The target was a PRC-barrel domain-containing protein from unclassified Candidatus Altiarchaeales, possibly a single domain of it.

Target sequence: MKATKIIGLNVVDKAGIKVGKISNVELRVPREGNAGMPLASSDINVLSFECSEGLLKKKFKIKPEQIFSVGEYVLLNVKKNEISSE

Starting minibinder sequence: DELERYRSKRIAAEILLLMLDDFEPDDPELEFTFKGPNGPYRLVFPADSDGKPVIVVSGDGETTFSREEVREFFEALLKRADEQIKRIEERLQ

Structure prediction before any mutation:
């Protein structure tokens, strides 16, 4: 059972710099009328993963296309300064 | 371009499954935010929920799903992305 504990784990940019841990994800639910059951169907799109180093730290929005691989880390194909932040 | 979009979707689904499986009672609250026509939807795993998610629909009541139901949904996303990738790769060859 002990698969790697990857989620909640470090996100590293392409230069090896730590960005933070994934703590949230933003999804888009199709417009059709299943608002009370967002998991019931169809073309839900992942818009971004939210990543931060801690509670009061800057949060980064990582787009799925910015992810190079998922393994021991979430490895990005961009540098930290190229990631949208809020 | 189209192939890369589905590869990105597959990676996203993989991460969703890993986030779901990695959640433990003493971890920070796990939250998935859905963007919908009536505002954001949230799928929340409270830290001591024993793995039962609570969906908080913006401005209204809760709908709950079992951890297994959520897993099946994420697995369907993964499977669909895989199917599209295979279809596109076969067409290119």
């Amino acid at each position: 059972m002990k698969a790697t504990k990857i989620i909640g784990l470090n996100v590293v940019d392409k230069a090896g710099i730590k960005v933070g841990k994934i703590s949230n994800v933003e999804l888009r639910v199709p417009r059709e009328g299943n608002a009370g059951m967002p998991l019931a169907s169809s073309d839900i799109n992942v818009l971004s993963f939210e990543c931060s180093e801690g509670l009061l730290k800057k949060k980064f929005k990582i787009k799925p296309e910015q992810i190079f691989s998922v393994g021991e880390y979430v490895l990005l194909n961009v540098k930290k300064n190229e990631i949208s932040s809020e | 371009d189209e192939l890369e979009r589905y590869r990105s979707k597959r990676i996203a689904a993989e991460i969703l499954l890993l986030m779901l499986d990695d959640f433990e009672p003493d971890d920070p609250e796990l939250e998935f935010t859905f963007k919908g026509p009536n505002g954001p939807y949230r799928l929340v795993f409270p830290a001591d929920s024993d793995g039962k998610p609570v969906i908080v629909v913006s401005g209204d009541g809760e709908t709950t799903f079992s951890r297994e139901e959520v897993r099946e949904f994420f697995e369907a996303l993964l499977k669909r992305a895989d199917e599209q990738i295979k279809r596109i790769e076969e067409r290119l060859q």

All structures and effects on binding described here were computed, not measured.

The first trial combined L16E and L18V in the binder's first helix with Y41F in its second strand, and was predicted to weaken binding. Neither the starting design nor the variant had a reliable placement on the target, so contacts could not explain the decline. The starting design remained the current lead.

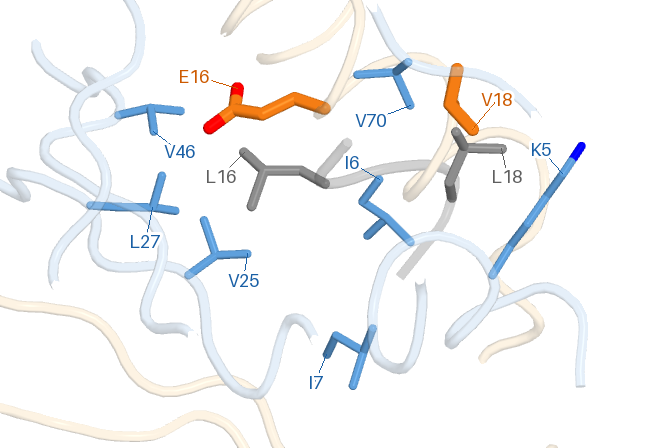
Binder mutations L16E and L18V, with old side chains gray, new ones orange, and target residues including I7, V25, L27 and V46 blue. Each close-up shows one of several predicted models, with close polar atoms joined by dashes; the text goes by what most predictions agree on, which may be fewer bonds.

Trial 2 paired D22Q in the first helix with K35L in the first strand, leaving predicted affinity essentially unchanged. Two charges were removed, but the binding mode stayed uncertain, and the pair was not kept.

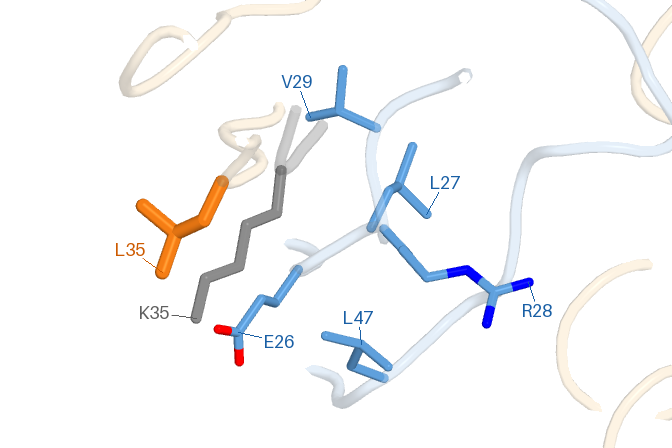
Binder mutation K35L with target E26, L27, R28 and V29.

In trial 3, F32L was predicted to be deleterious. It replaced an aromatic ring in the first strand with a smaller aliphatic group, though without a defined pose the loss could not be traced to any contact.

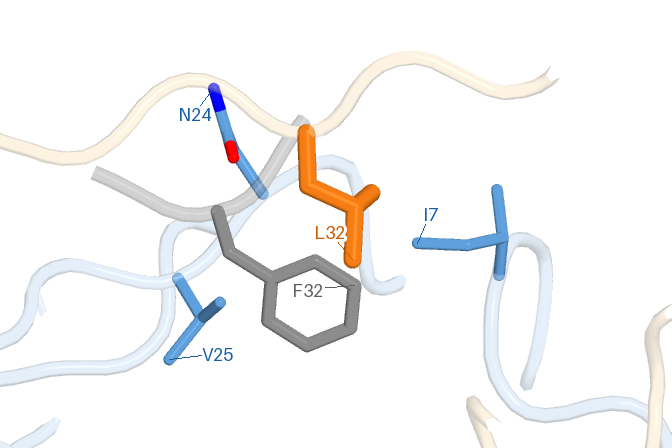
Binder mutation F32L with target I7, N24 and V25.

Trial 4 introduced L18Q and F65W, and predicted affinity decreased. One made a helix position polar and the other enlarged a loop aromatic. The complex was still unresolved, and neither could be singled out.

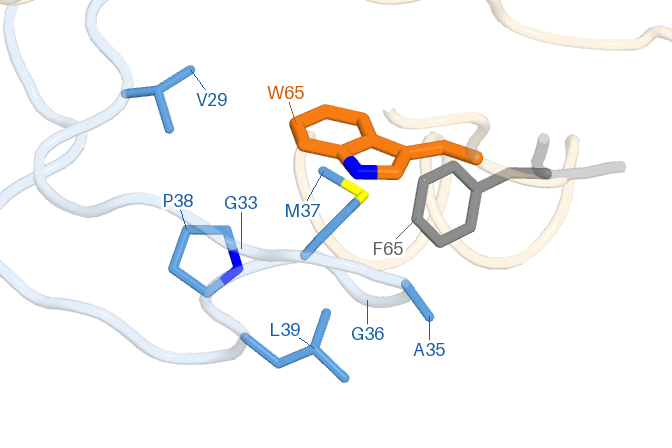
Binder mutation F65W with target A35, M37, P38 and L39.

M19L, in trial 5, was predicted to weaken binding. This first-helix position stayed hydrophobic but became shorter and branched. Again, no dependable pose was available to interpret.

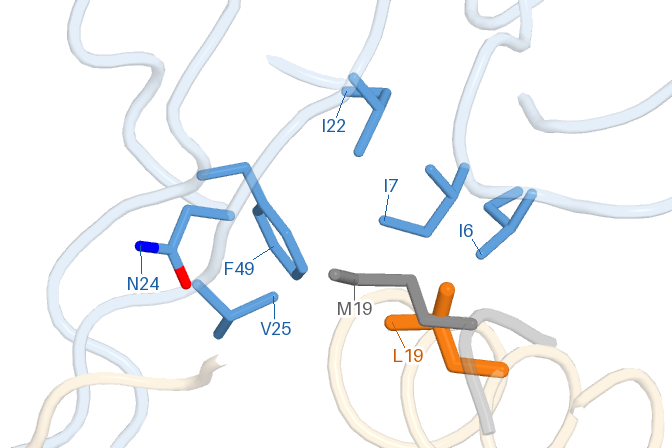
Binder mutation M19L with target I22, N24, V25 and F49.

Trial 6 tested F73L in the second helix, which was predicted to strengthen binding and became the current lead. A well-defined complex now emerged, with binder L73 resting against target L39 and I44. Leucine may have fitted these aliphatic side chains more easily than the larger, rigid ring.

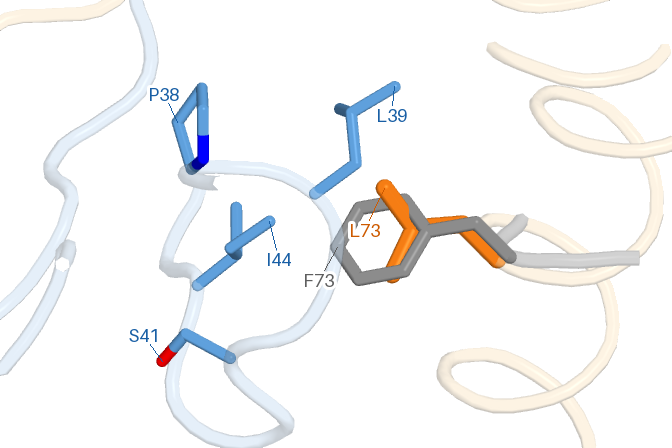
Binder mutation F73L with target P38, L39, S41 and I44.

With F32Y in trial 7, predicted affinity decreased sharply. Binder F32 had lain against target V25, and the variant lost its defined pose. The added hydroxyl may have been costly in a nonpolar setting. Since leucine had also fared worse, the site appeared to prefer an unsubstituted ring.

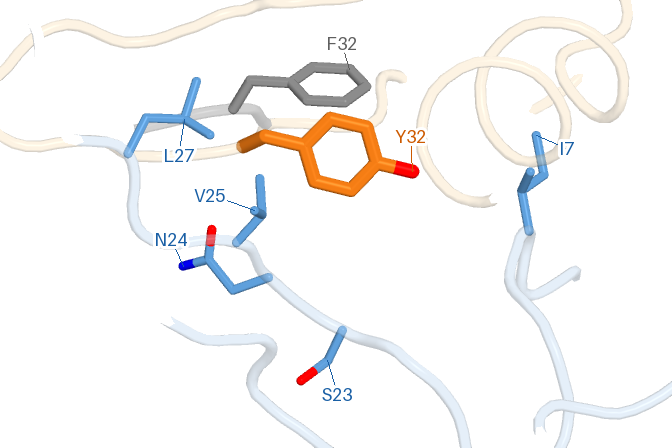
Binder mutation F32Y with target I7, N24, V25 and L27.

Trial 8 combined M19Q with the loop mutation F23A and was predicted to be strongly deleterious. Binder M19 had nestled against target I22, N24 and F49, whereas binder F23 only grazed target K5 and I7. The variant could not be placed reliably. A polar amide in methionine's largely hydrophobic site was a plausible cause, although F23A may have contributed.

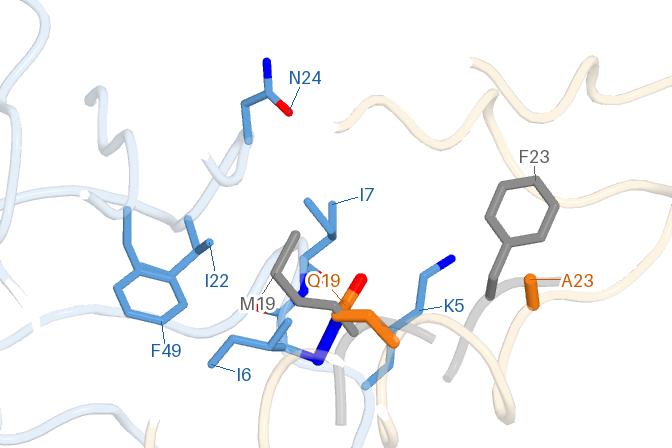
Binder mutations M19Q and F23A with target K5, I7, I22, N24 and F49.

E31N, T33V and L77Q, made together in trial 9, were predicted to weaken binding greatly. In the current lead, binder T33 formed backbone hydrogen bonds with target V25 and L27, joining the two proteins strand to strand. Binder E31 lightly touched target S23 to V25, and binder L77 brushed target S42 and I44. No clear pose survived. Losing the threonine hydroxyl, asparagine's modest strand propensity or a more polar second helix could each have mattered.

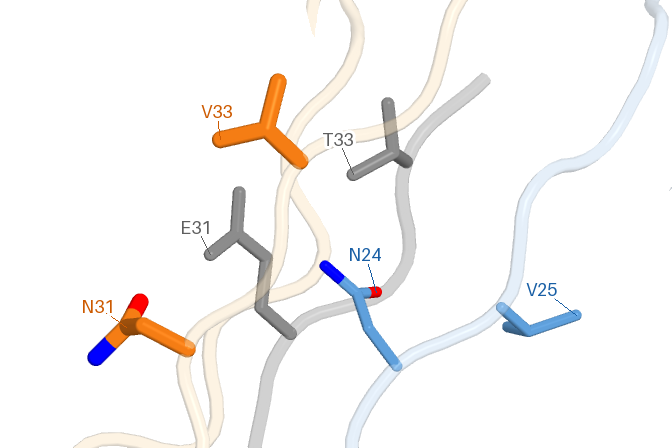
Binder mutations T33V and E31N, overlaid on the earlier design's pose, with target N24 and V25.

In trial 10, Y41R increased predicted affinity and was carried forward. Binder Y41 had leaned on target P38, but the arginine had no consistent partner. The pose shifted: binder M19 reached target V25, binder L77 settled against target I44, and binder R80 hydrogen-bonded to target S42. Binder L18, P37 and L43 lost contacts with target L9, R31 and L39, respectively. The benefit may have come indirectly, through this reseating.

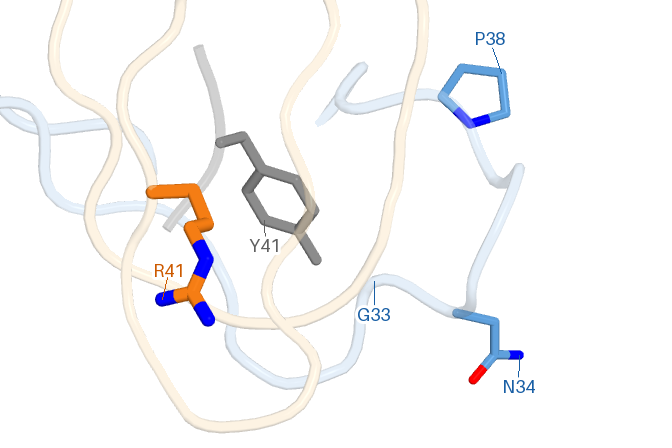
Binder mutation Y41R with target G33, N34 and P38.

F34L was predicted to be neutral in trial 11 and was not retained. Binder F34, in the first strand, had made no persistent contact, while leucine met target L27 and V29, and binder P37 regained target R31. These additions brought no evident advantage, suggesting that either hydrophobic side chain would serve.

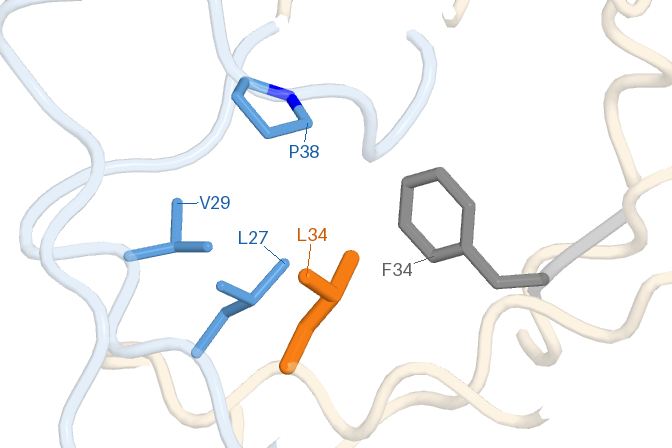
Binder mutation F34L, with the old binder overlaid on the new pose, beside target L27, V29 and P38.

Trial 12 brought A12W and F65M, with a large decrease in predicted affinity. Binder A12, in the first helix, had sat against target V46, F49 and P64, and binder F65 against target L39. The variant's placement became uncertain. Tryptophan probably overfilled a space suited to a methyl group, but its effect was not separated from that of F65M.

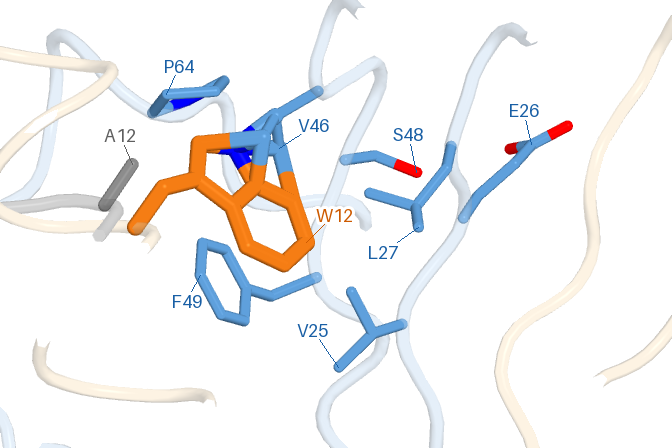
Binder mutation A12W with target L27, V46, F49 and P64.

In trial 13, I11L and K35Y were predicted to be beneficial, giving a new current lead. Binder I11 had contacted only target I67, and leucine also reached target S69 and V70. Binder K35 had lacked a stable partner, whereas tyrosine lay against target E26 and formed backbone hydrogen bonds with target L27 and V29. Binder E31 gained a backbone bond to target S23 and binder L18 met target G8, while binder M19 left target L9.

Leucine favors helices and tyrosine favors strands, so both broader packing and longer strand pairing may have helped. Neither mutation was tested alone.

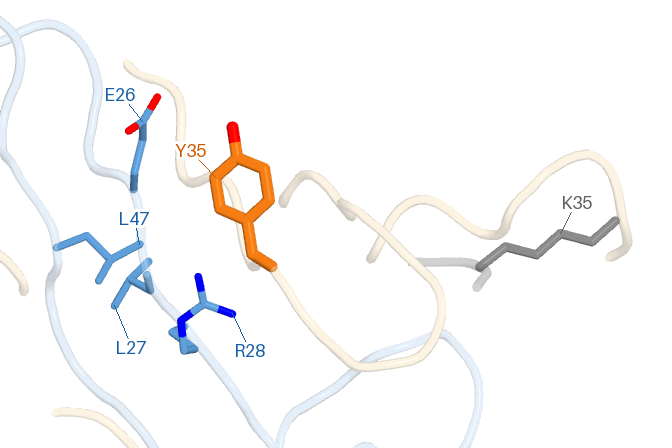
Binder mutation K35Y, with the old binder overlaid on the new pose, beside target E26, L27, R28 and L47.

Trial 14 made E31H and T33G, which were predicted to weaken binding markedly. Both positions kept their backbone bonds to target S23, V25 and L27, and histidine added contact with target N24. Elsewhere, binder L73 traded target P38 and A40 for L39, among other small rearrangements. The contacts did not readily explain so large a loss. Glycine may have destabilized the pairing strand, though histidine could share the responsibility.

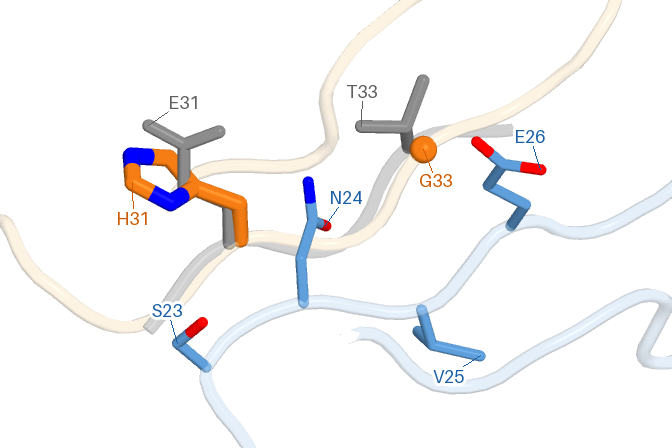
Binder mutations T33G and E31H with target S23, N24, V25 and E26.

T63I, in trial 15, had no appreciable effect on predicted affinity and was set aside. Both side chains at this loop position touched target A35, and binder I15, F34 and L73 each lost a contact. Extra hydrophobicity seemed to offer little here.

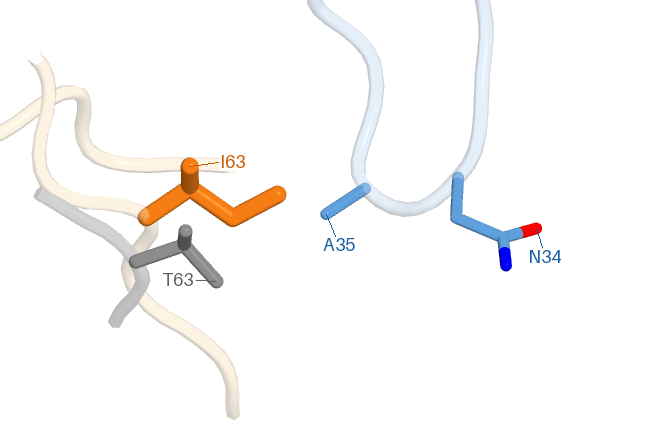
Binder mutation T63I with target N34 and A35.

Predicted affinity decreased with M19V in trial 16. Methionine had spanned target I22, N24, V25 and F49, but valine reached only target L9. Neighboring binder I15 also lost target I22. Taken with the leucine and glutamine variants, this suggested that the site needed a long, flexible, nonpolar side chain.

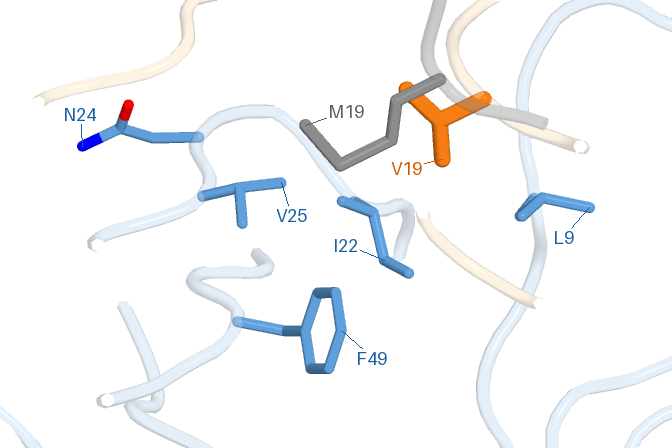
Binder mutation M19V with target L9, I22, N24, V25 and F49.

Trial 17 combined D22N, G36Y and V70W, which were predicted to strengthen binding and were kept. Binder position 22 gave up its contact with target L9. In the loop after the first strand, glycine had only skimmed target V29 and E32, whereas tyrosine packed against both and against target G36, also hydrogen-bonding to the latter's backbone. In the second helix, tryptophan kept valine's contact with target M37 and added P38. A hydrogen bond between binder K9 and target N45 was lost, as were contacts made by binder F34 and P37. The two large rings plausibly covered the target's long loop more fully, but the gain belonged to the three mutations jointly.

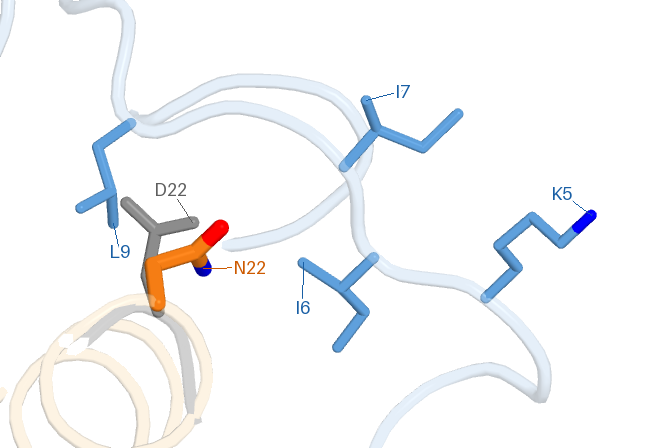
Binder mutation D22N with target K5, I6, I7 and L9.

This variant was the best overall, with a well-defined modelled interface and much higher predicted affinity than the starting design. It carried I11L, D22N, K35Y, G36Y, Y41R, V70W and F73L.

Final minibinder sequence: DELERYRSKRLAAEILLLMLDNFEPDDPELEFTFYYPNGPRRLVFPADSDGKPVIVVSGDGETTFSREEWRELFEALLKRADEQIKRIEERLQ

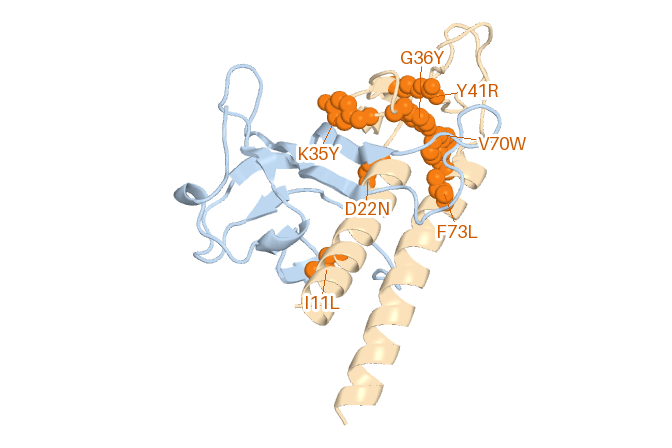
The final complex, with the target pale blue, the binder pale orange, and side chains differing from the start as orange spheres.

The predictions favored a binder that paired its residues 31 to 35 with target S23 to V29 through backbone hydrogen bonds. Along this strand they preferred phenylalanine at binder position 32, accepted phenylalanine or leucine at 34, and retained T33 and Y35, which hydrogen-bonded to target N24 and E26 in the final model.

The first helix covered a hydrophobic face including target I22, V25, V46, F49 and V70. The favored binder pattern there was a small A12, aliphatic L11, I15 and L16, and a long, flexible M19. Around target residues 29 to 44, the predictions favored leucine at binder position 73 and, as part of a combined change, large aromatics at 36 and 70. Arginine at binder position 41 was also preferred, and ultimately formed a salt bridge with target E32.

Predicted binding suffered with branched replacements for binder M19 and with leucine or tyrosine at 32. Bulk at 12, a polar residue at 19 and loss of threonine at 33 also appeared best avoided, although each was tested only alongside other mutations.